# A minibinder against a DUF302 domain

The binder covers the face of a helix and the edge of a neighbouring strand on the DUF302 domain-containing protein from Candidatus Altiarchaeales archaeon IMC4. The surface mixes hydrophobic side chains, charged residues and exposed backbone.

Target sequence: MKNVEIFNAKTDKSAKDFIDCLKVSAKQSGFIVRDIHDMGHIFSENGIAVSDDFNYYMIQICNPEKAYKSLSDNPERGVLIPKFVMVFEDAKNKTTEIRFLNYNADFVKSLFEKDAAFQKSPPESCKTITKI

Starting minibinder, 94 residues: DEMEEQFEDLFNRLSERYDDVEGSSVPVEFQDGNVIETLLVRVPLAKGKKAIGGVSRVDGKVRIALAFDNDDYPAAGNLTVEEAVAAVEEYDAQ

The two are predicted to dock like this:
Amino acid sequence: MKNVEIFNAKTDKSAKDFIDCLKVSAKQSGFIVRDIHDMGHIFSENGIAVSDDFNYYMIQICNPEKAYKSLSDNPERGVLIPKFVMVFEDAKNKTTEIRFLNYNADFVKSLFEKDAAFQKSPPESCKTITKI
Amino acid sequence: DEMEEQFEDLFNRLSERYDDVEGSSVPVEFQDGNVIETLLVRVPLAKGKKAIGGVSRVDGKVRIALAFDNDDYPAAGNLTVEEAVAAVEEYDAQ
């Protein structure tokens, strides 16, 4: 694996169907779906003319206990702790696409050279999330 | 198949208690080509509340989990069918 890459998944069901699945599956791994950002709605509220077939969601998932402990140890870790899953519909292929930024220990080390404990922890969280 | 059996048991028990319970399947294809299916049961509750149950296979084991439309309400994974029904009833009573 490269130090950082984009994880891929897809379904032939709607983005809303996948999000329901994600809510349930995340609980099994100790994560919760914290925020769901309907980007089409957000853009429309800001005066942007959004196509009817633009269905795009940015979803924050979180293990609150682990996040609290980690941020208490080093608040700067917050630049990497938020985990976002992108869910969007591809109208041409009639698929719902899932993307997530997946990174390893070497990537974390490049950013947090003096924080050895953090260098070990985030790659395990990314691996857990990719199994959801 | 145990996954289908547990889903049917969950679906049937919830349908005895609630109206308009819906079941569906969400197959997800991962980048390695594996397809993992989750069987969903959606339960409309009083006052516009909703519960979502999911049955899937995790590491060769069938698992039941619940999610609610209130993100702050505690939910659990790895439930028995009886535990899942009880949790839906508890949430509905809120």
């Amino acid at each position: 694996m490269k130090n950082v890459e984009i994880f891929n998944a897809k379904t032939d069901k709607s983005a809303k169907d996948f999000i329901d699945c994600l809510k349930v599956s995340a609980k099994q791994s100790g994560f919760i779906v914290r925020d769901i950002h309907d980007m089409g709605h957000i853009f429309s509220e800001n005066g942007i003319a959004v196509s009817d077939d633009f269905n795009y969601y940015m979803i924050q998932i979180c293990n609150p206990e682990k996040a609290y402990k980690s941020l208490s140890d080093n608040p700067e870790r917050g630049v990497l702790i938020p985990k976002f899953v992108m869910v969007f519909e591809d109208a041409k292929n009639k698929t719902t696409e899932i993307r997530f930024l997946n990174y390893n220990a070497d990537f974390v080390k490049s950013l947090f050279e003096k924080d050895a404990a953090f260098q070990k922890s985030p790659p395990e969280s990314c691996k857990t999330i990719t199994k959801i | 198949d145990e996954m289908e059996e547990q889903f049917e048991d969950l679906f049937n028990r919830l349908s005895e208690r609630y109206d308009d319970v819906e079941g569906s399947s969400v197959p997800v294809e991962f980048q390695d080509g594996n397809v993992i299916e989750t069987l969903l049961v959606r339960v409309p509750l009083a006052k516009g509340k909703k519960a979502i149950g999911g049955v899937s296979r995790v590491d060769g084991k069938v698992r039941i989990a619940l999610a609610f439309d209130n993100d702050d309400y505690p939910a659990a994974g790895n439930l028995t069918v009886e535990e899942a029904v009880a949790a839906v009833e508890e949430y509905d009573a809120q």

The binder's first strand and the following loop pair with the target backbone at Asn8 and Lys10. Its other strands lie across the target helix, from acidic Asp17 and Asp20, past Cys21 and Val24, to Lys27 and Gln28. All structures and binding outcomes here are computed predictions, not measurements. Each mutant is made from the incumbent, the best binder so far, and compared with it.

## The sheet and the target helix

Should p.Val26Leu, p.Glu29Asp and p.Ile52Leu be made, recognition of the target is predicted to deteriorate. Binder Leu26 adds target Phe18 to its neighbours, Asp29 keeps the backbone pairing with target Lys10, and Leu52 still rests on target Asp20 and Val24. These contacts do not explain the decline, and the starting design stays.

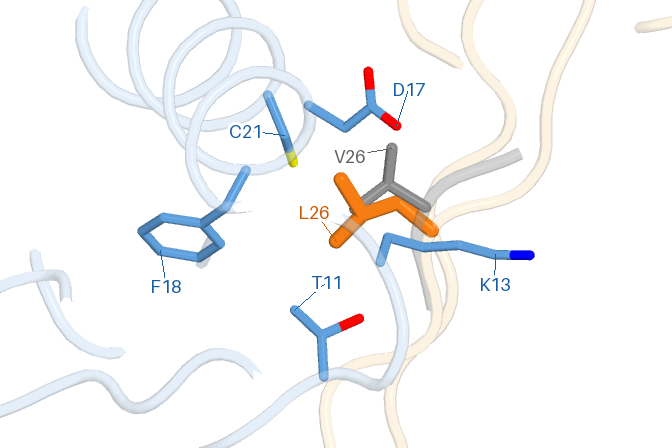
The p.Val26Leu edit near target Lys13, Asp17, Phe18 and Cys21, with the old side chain gray, the new one orange and target residues blue. The close-ups each come from a single predicted structure, whose polar contacts are dashed; only those that persist from model to model count as bonds in the text.

The p.Leu40Tyr, p.Arg63Lys and p.Tyr73Leu mutant is expected to be less able to bind. On the second strand, binder Tyr40 trades leucine's packing against target Asp20 and Cys21 for a hydrogen bond to Asp17, which loses its contact with binder Val26. The other edited positions only graze the target to begin with, so the lost packing is a plausible cause.

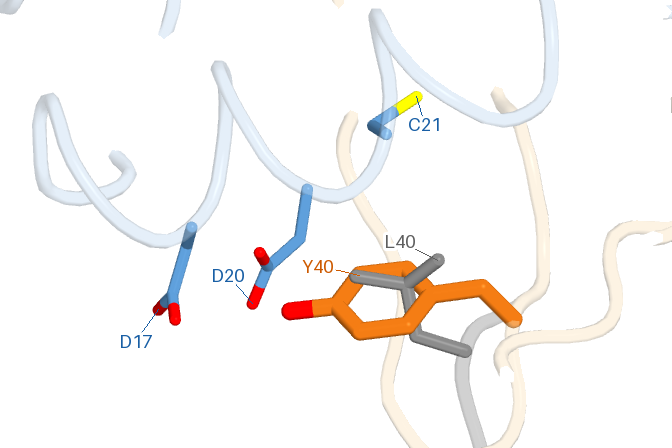
The p.Leu40Tyr edit beside target Asp17, Asp20 and Cys21.

A quick pass on p.Glu29Gln with p.Gly54Arg: the pair seems to hurt predicted binding badly. On the third strand, binder Arg54 reaches target Cys21 and Val24 and hydrogen-bonds to Gln28. Binder Gln29 keeps its pairing, but Val26 loses target Lys13 and Cys21, and binder Gln31 loses a hydrogen bond to target Asn8. Bulk in place of glycine may lever the sheet away.

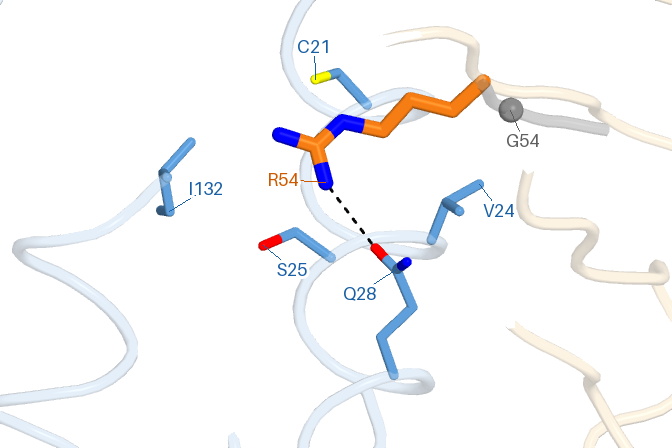
The p.Gly54Arg edit with target Cys21, Val24, Ser25 and Gln28.

In the p.Glu29Asn, p.Leu40Val and p.Ala65Arg mutant, the modelled bond with the target is far weaker than in the incumbent. The binder cannot be placed reliably, so its new contacts are unknown. Shortening binder Leu40 may remove packing, while arginine at position 65, on the fourth strand, may fit poorly against target Val24 and Gln28.

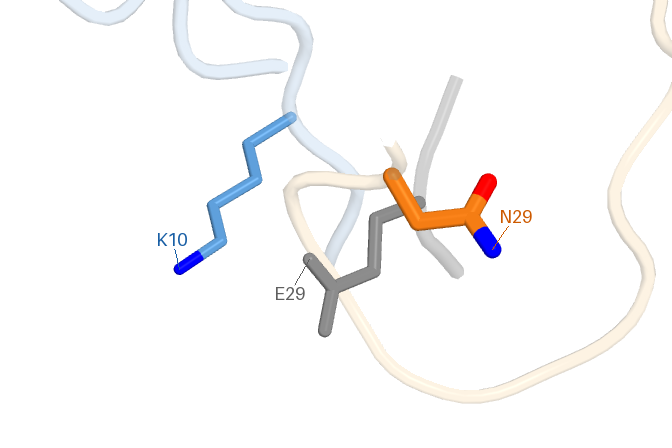
The p.Glu29Asn edit near target Lys10, with the mutant laid onto the earlier design's pose.

## The paired strand and its neighbours

Following p.Val26Tyr, p.Pro27Asn and p.Ala75Gln, computed binding is sharply reduced. Binder Tyr26 exchanges target Asp17 for Phe18, and binder Asn27 loses proline's packing on target Lys13. New polar contacts appear, including a backbone hydrogen bond from binder Gln75 to target Lys27, but Gln31 of the binder loses one to target Asn8. The reshaped first strand may sit less well.

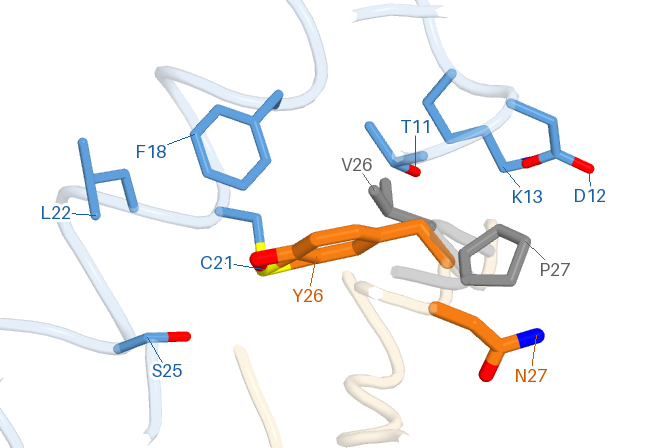
The p.Val26Tyr and p.Pro27Asn edits among target Thr11, Lys13, Phe18 and Cys21.

For the binder carrying p.Gln31Val and p.Ser56Thr, predicted association is disfavored relative to the incumbent. Binder Val31, just past the first strand, still touches target Asn8 but no longer hydrogen-bonds to its backbone. Binder Thr56 only brushes target Gln28, as serine does. Fraying at the end of the strand pairing is the likelier cost.

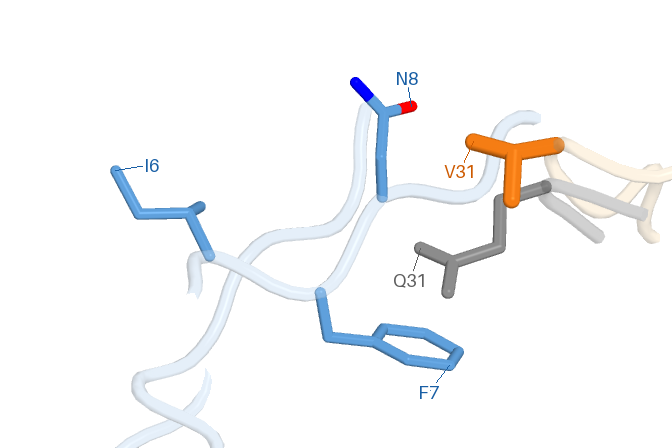
The p.Gln31Val edit alongside target Ile6, Phe7 and Asn8.

Should p.Val28Tyr, p.Glu29Leu and p.Arg42Asn be made, recognition is expected to deteriorate severely. The binder adopts a different pose. Its Tyr28 loses valine's contact with target Phe18, its Leu29 leaves target Lys10 for Ile132, and its Asn42 gives up the salt bridges to target Asp17 and Asp20. Packing, pairing and charge matching all change, so no single edit can be blamed.

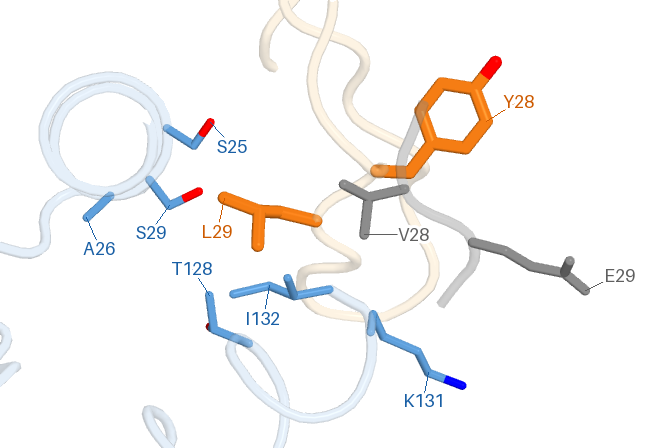
The p.Val28Tyr and p.Glu29Leu edits near target Ser25, Lys131 and Ile132, with the old binder laid onto the new pose.

## The centre of the sheet

The p.Leu40Ala, p.Arg42Tyr and p.Ala65Glu mutant is predicted to be much less able to bind. No dependable pose emerges. By inference, the binder sheds the leucine covering target Cys21 and the positive charge facing the target aspartates, while bringing a carboxylate near hydrophobic target Val24.

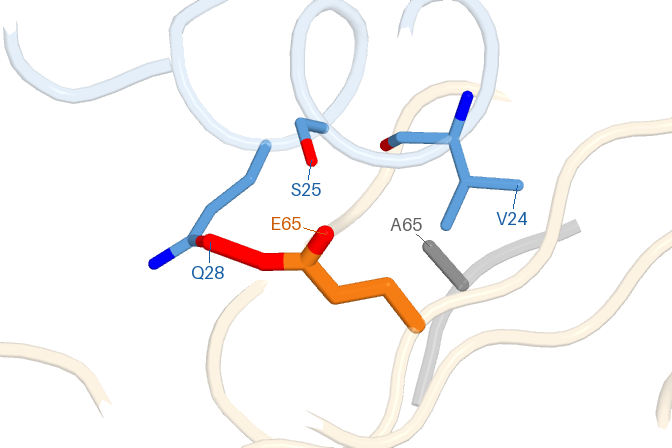
The p.Ala65Glu edit with target Val24, Ser25 and Gln28.

A quick pass on p.Glu29Lys with p.Gly53Arg: modelled binding seems to suffer greatly. Binder Lys29 keeps its pairing with target Lys10, and third-strand Arg53, like the glycine, hardly meets target Val24. The contacts offer no explanation, though repulsion between the lysines or strain in the binder's sheet is possible.

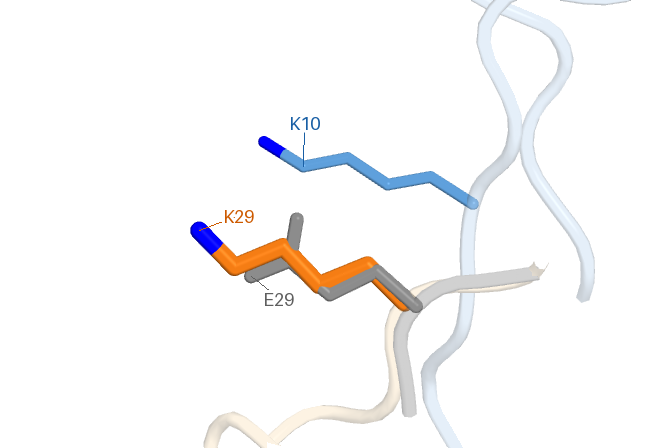
The p.Glu29Lys edit opposite target Lys10.

In the p.Ile52Leu and p.Ala65Phe mutant, the computed bond is about as strong as in the incumbent. Binder Leu52 adds target Lys23 to Asp20 and Val24, and binder Phe65 meets target Val24 and Gln28 just as alanine does. Position 65 apparently has room for a ring, but the pair brings no clear gain and is not kept.

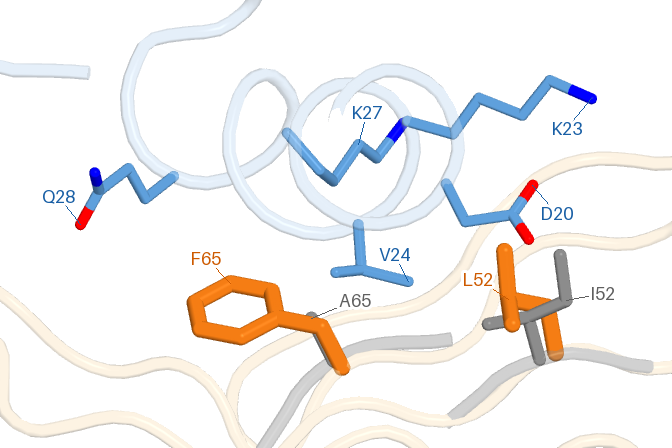
The p.Ile52Leu and p.Ala65Phe edits over target Asp20, Lys23, Val24 and Gln28.

## The loop and the sheet's flanks

Following p.Phe30Tyr and p.Asp71Leu, predicted binding is enhanced. On the first strand, binder Tyr30 keeps its ring against target Phe7 and adds a hydrogen bond to the backbone of target Ile132. In a binder loop, Asp71 only skims target Val33 and Arg34, whereas Leu71 settles on the hydrophobic pair Val33 and Ile36. Either gain could outweigh binder Ile52 and Ala67 losing target Val24. Both edits enter the incumbent.

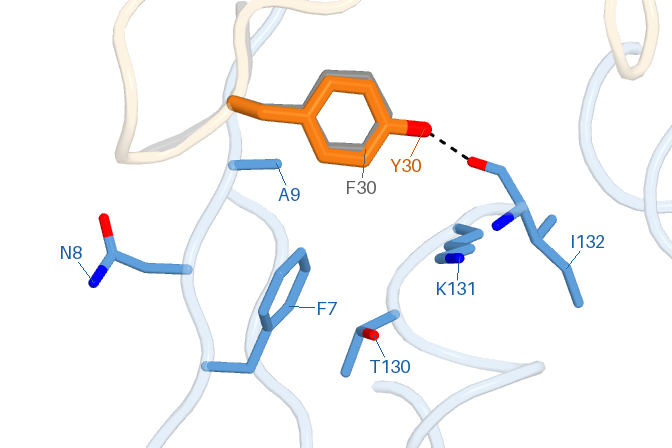
The p.Phe30Tyr edit among target Phe7, Ala9, Lys131 and Ile132.

For the binder carrying p.Arg42His and p.Leu71Tyr, modelled association is less favored than for this new incumbent. Binder His42, shorter and mostly uncharged, touches target Asp20 without arginine's salt bridges. Binder Tyr71 leaves target Val33 and Ile36 to hydrogen-bond with Lys23. Either exchange could account for the decline.

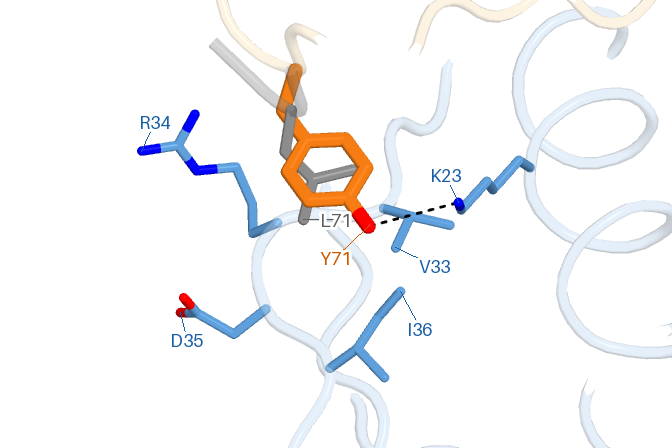
The p.Leu71Tyr edit with target Lys23, Val33 and Ile36.

Should p.Leu40Thr, p.Ala65Pro and p.Leu71Asp be made, computed recognition deteriorates steeply. Restoring binder Asp71 forfeits the packing on target Val33 and Ile36, and binder Thr40 keeps target Cys21 but loses Asp20. Binder Pro65 retains alanine's contacts, although proline lacks a backbone NH and may disturb the fourth strand.

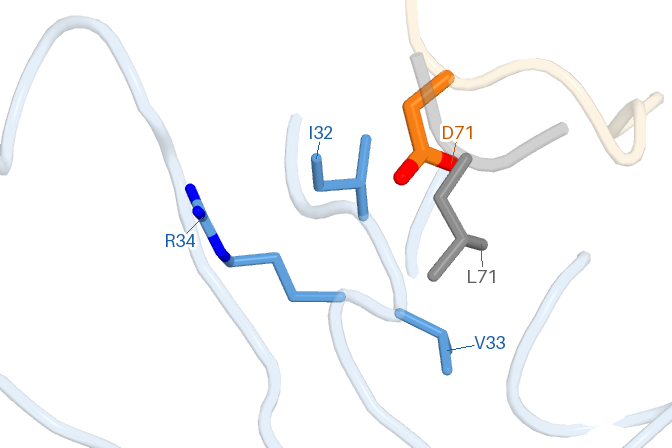
The p.Leu71Asp edit near target Ile32, Val33 and Arg34, with the old binder laid onto the new pose.

## The rim and adjoining strands

The p.Ser25Tyr, p.Arg63Ala and p.Ala76Glu mutant is expected to bind about as well as the incumbent. Before and after, these positions make only glancing contact with target Lys13, Gln28 and Lys27, respectively, which may explain their tolerance. Binder Val26 loses target Asp17 and binder Leu40 loses target Cys21 without evident cost. The incumbent stays.

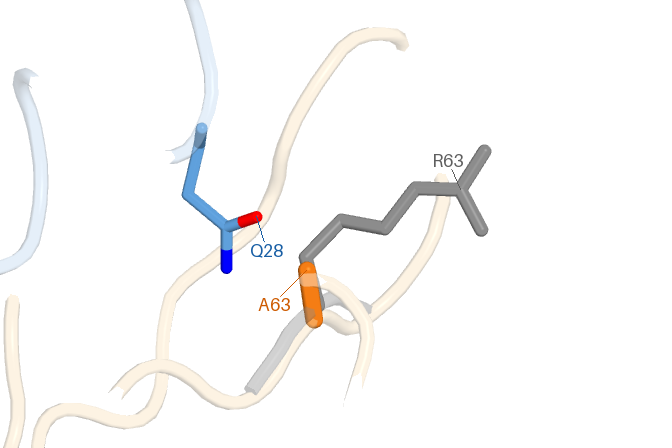
The p.Arg63Ala edit near target Gln28.

A quick pass on p.Ser24Lys, p.Ile36Arg and p.Gly77Ala: together they seem to help predicted binding. Binder positions 24 and 36, on the first and second strands, start without lasting target contact. Now Lys24 forms a salt bridge with target Asp17, and Arg36 hydrogen-bonds to the backbone of target Lys131. In the loop, Ala77 rests against target Lys27 and Gln28, which glycine scarcely reaches, though binder Ala75 loses a backbone hydrogen bond. The credit cannot be divided, and all three edits carry forward.

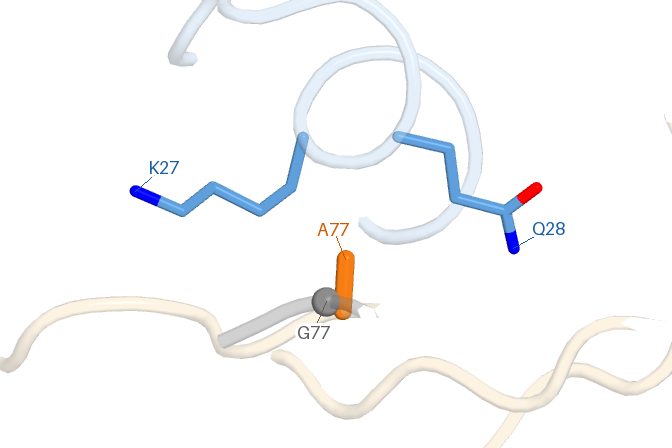
The p.Gly77Ala edit beside target Lys27 and Gln28.

In the p.Arg42His and p.Ala67Tyr mutant, the predicted bond is weaker than in the incumbent. Binder His42 hydrogen-bonds to target Asp20 but again makes no salt bridge. On the fourth strand, Tyr67 keeps target Lys23 and loses Val24, while binder Leu71 comes off target Val33 and Ile36. The larger ring may displace that loop.

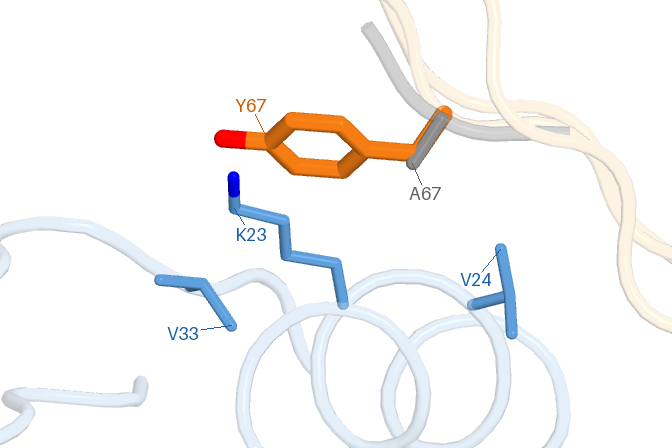
The p.Ala67Tyr edit with target Lys23, Val24 and Val33.

Following p.Gln6Leu and p.Arg63Lys, modelled binding is essentially unaltered. Binder position 6, in the first helix, stays clear of the target, and Lys63 remains at the fringe of target Gln28. A salt bridge appears between binder Asp72 and target Arg34 without apparent benefit. Neither edit is kept.

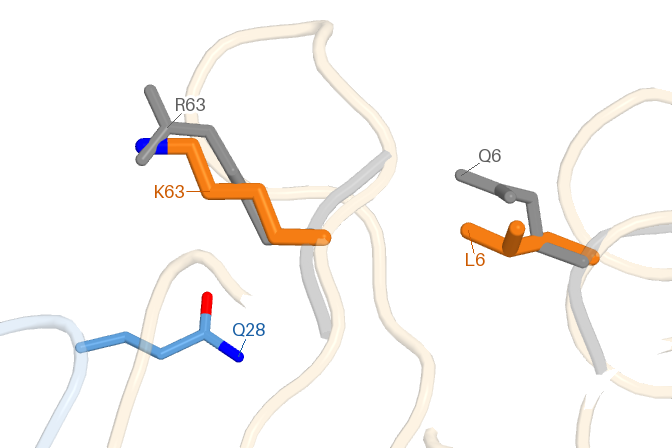
The p.Arg63Lys and p.Gln6Leu edits, shown with target Gln28.

For the binder carrying p.Val28Gln, p.Glu29Arg and p.Ala65Ile, computed association is strongly disfavored relative to the incumbent. Binder Gln28 and Arg29 keep the old contacts, Ile65 adds target Lys27, and binder Ala77 loses target Gln28. The contacts hardly explain so large a drop. Chemical mismatch might, with a polar amide against target Phe18 and a positive charge beside target Lys10.

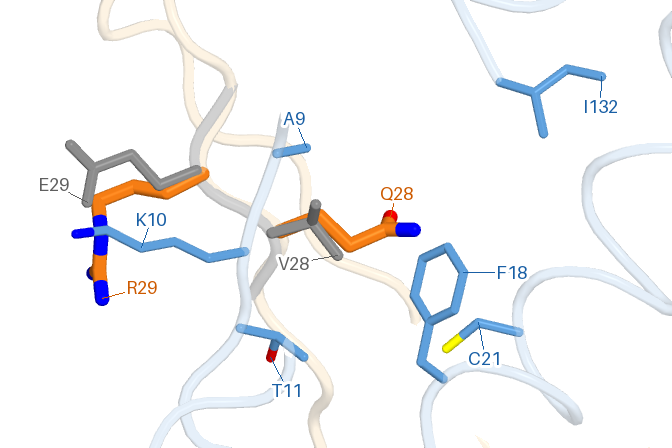
The p.Val28Gln and p.Glu29Arg edits near target Lys10, Phe18 and Cys21.

## The whole interface

The best design carries p.Ser24Lys, p.Phe30Tyr, p.Ile36Arg, p.Asp71Leu and p.Gly77Ala. It is predicted to bind far better than the start, and its interface is modelled with confidence.

Final sequence: DEMEEQFEDLFNRLSERYDDVEGKSVPVEYQDGNVRETLLVRVPLAKGKKAIGGVSRVDGKVRIALAFDNLDYPAAANLTVEEAVAAVEEYDAQ

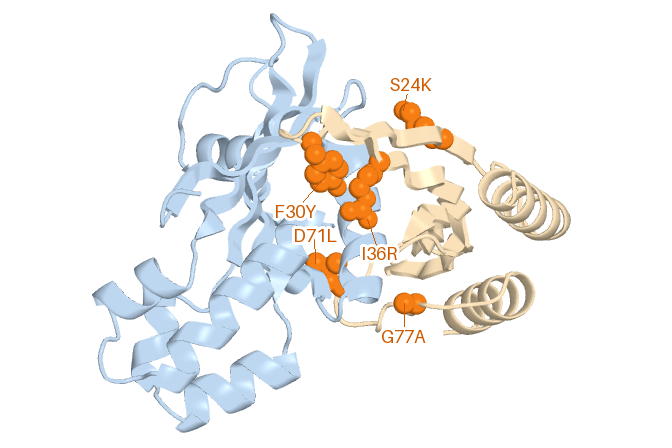
The final complex, with the target pale blue, the binder pale orange and side chains that differ from the start as orange spheres.

Because every mutant combines edits, preferences at single positions are inferences. The predictions favor a binder whose Glu29 and Gln31 pair with the backbone of target Lys10 and Asn8. Beside them, compact nonpolar Val26, Pro27 and Val28 cover target Lys13, Phe18 and Cys21. Across the helix, they favor binder Leu40 for packing and Arg42 for a positive charge against target Asp17 and Asp20.

Around that core, the favored binder adds a cation at 24 for target Asp17, and hydrogen-bond donors, Tyr30 and Arg36, for the target's C-terminal backbone. It also places aliphatic Leu71 on target Val33 and Ile36, and small Ala77 against target Lys27 and Gln28.

The changes to avoid, on these predictions, are replacing binder Glu29, Leu40 or Arg42, putting a polar or bulky residue at 28, and crowding Gly53, Gly54 or Ala67. Position 65 accepts alanine or phenylalanine, whereas charged residues, proline and isoleucine appear there only in strongly disfavored mutants. Overall, the predictions favor keeping the strand pairing and central salt bridges while adding chemically matched contacts at the edges.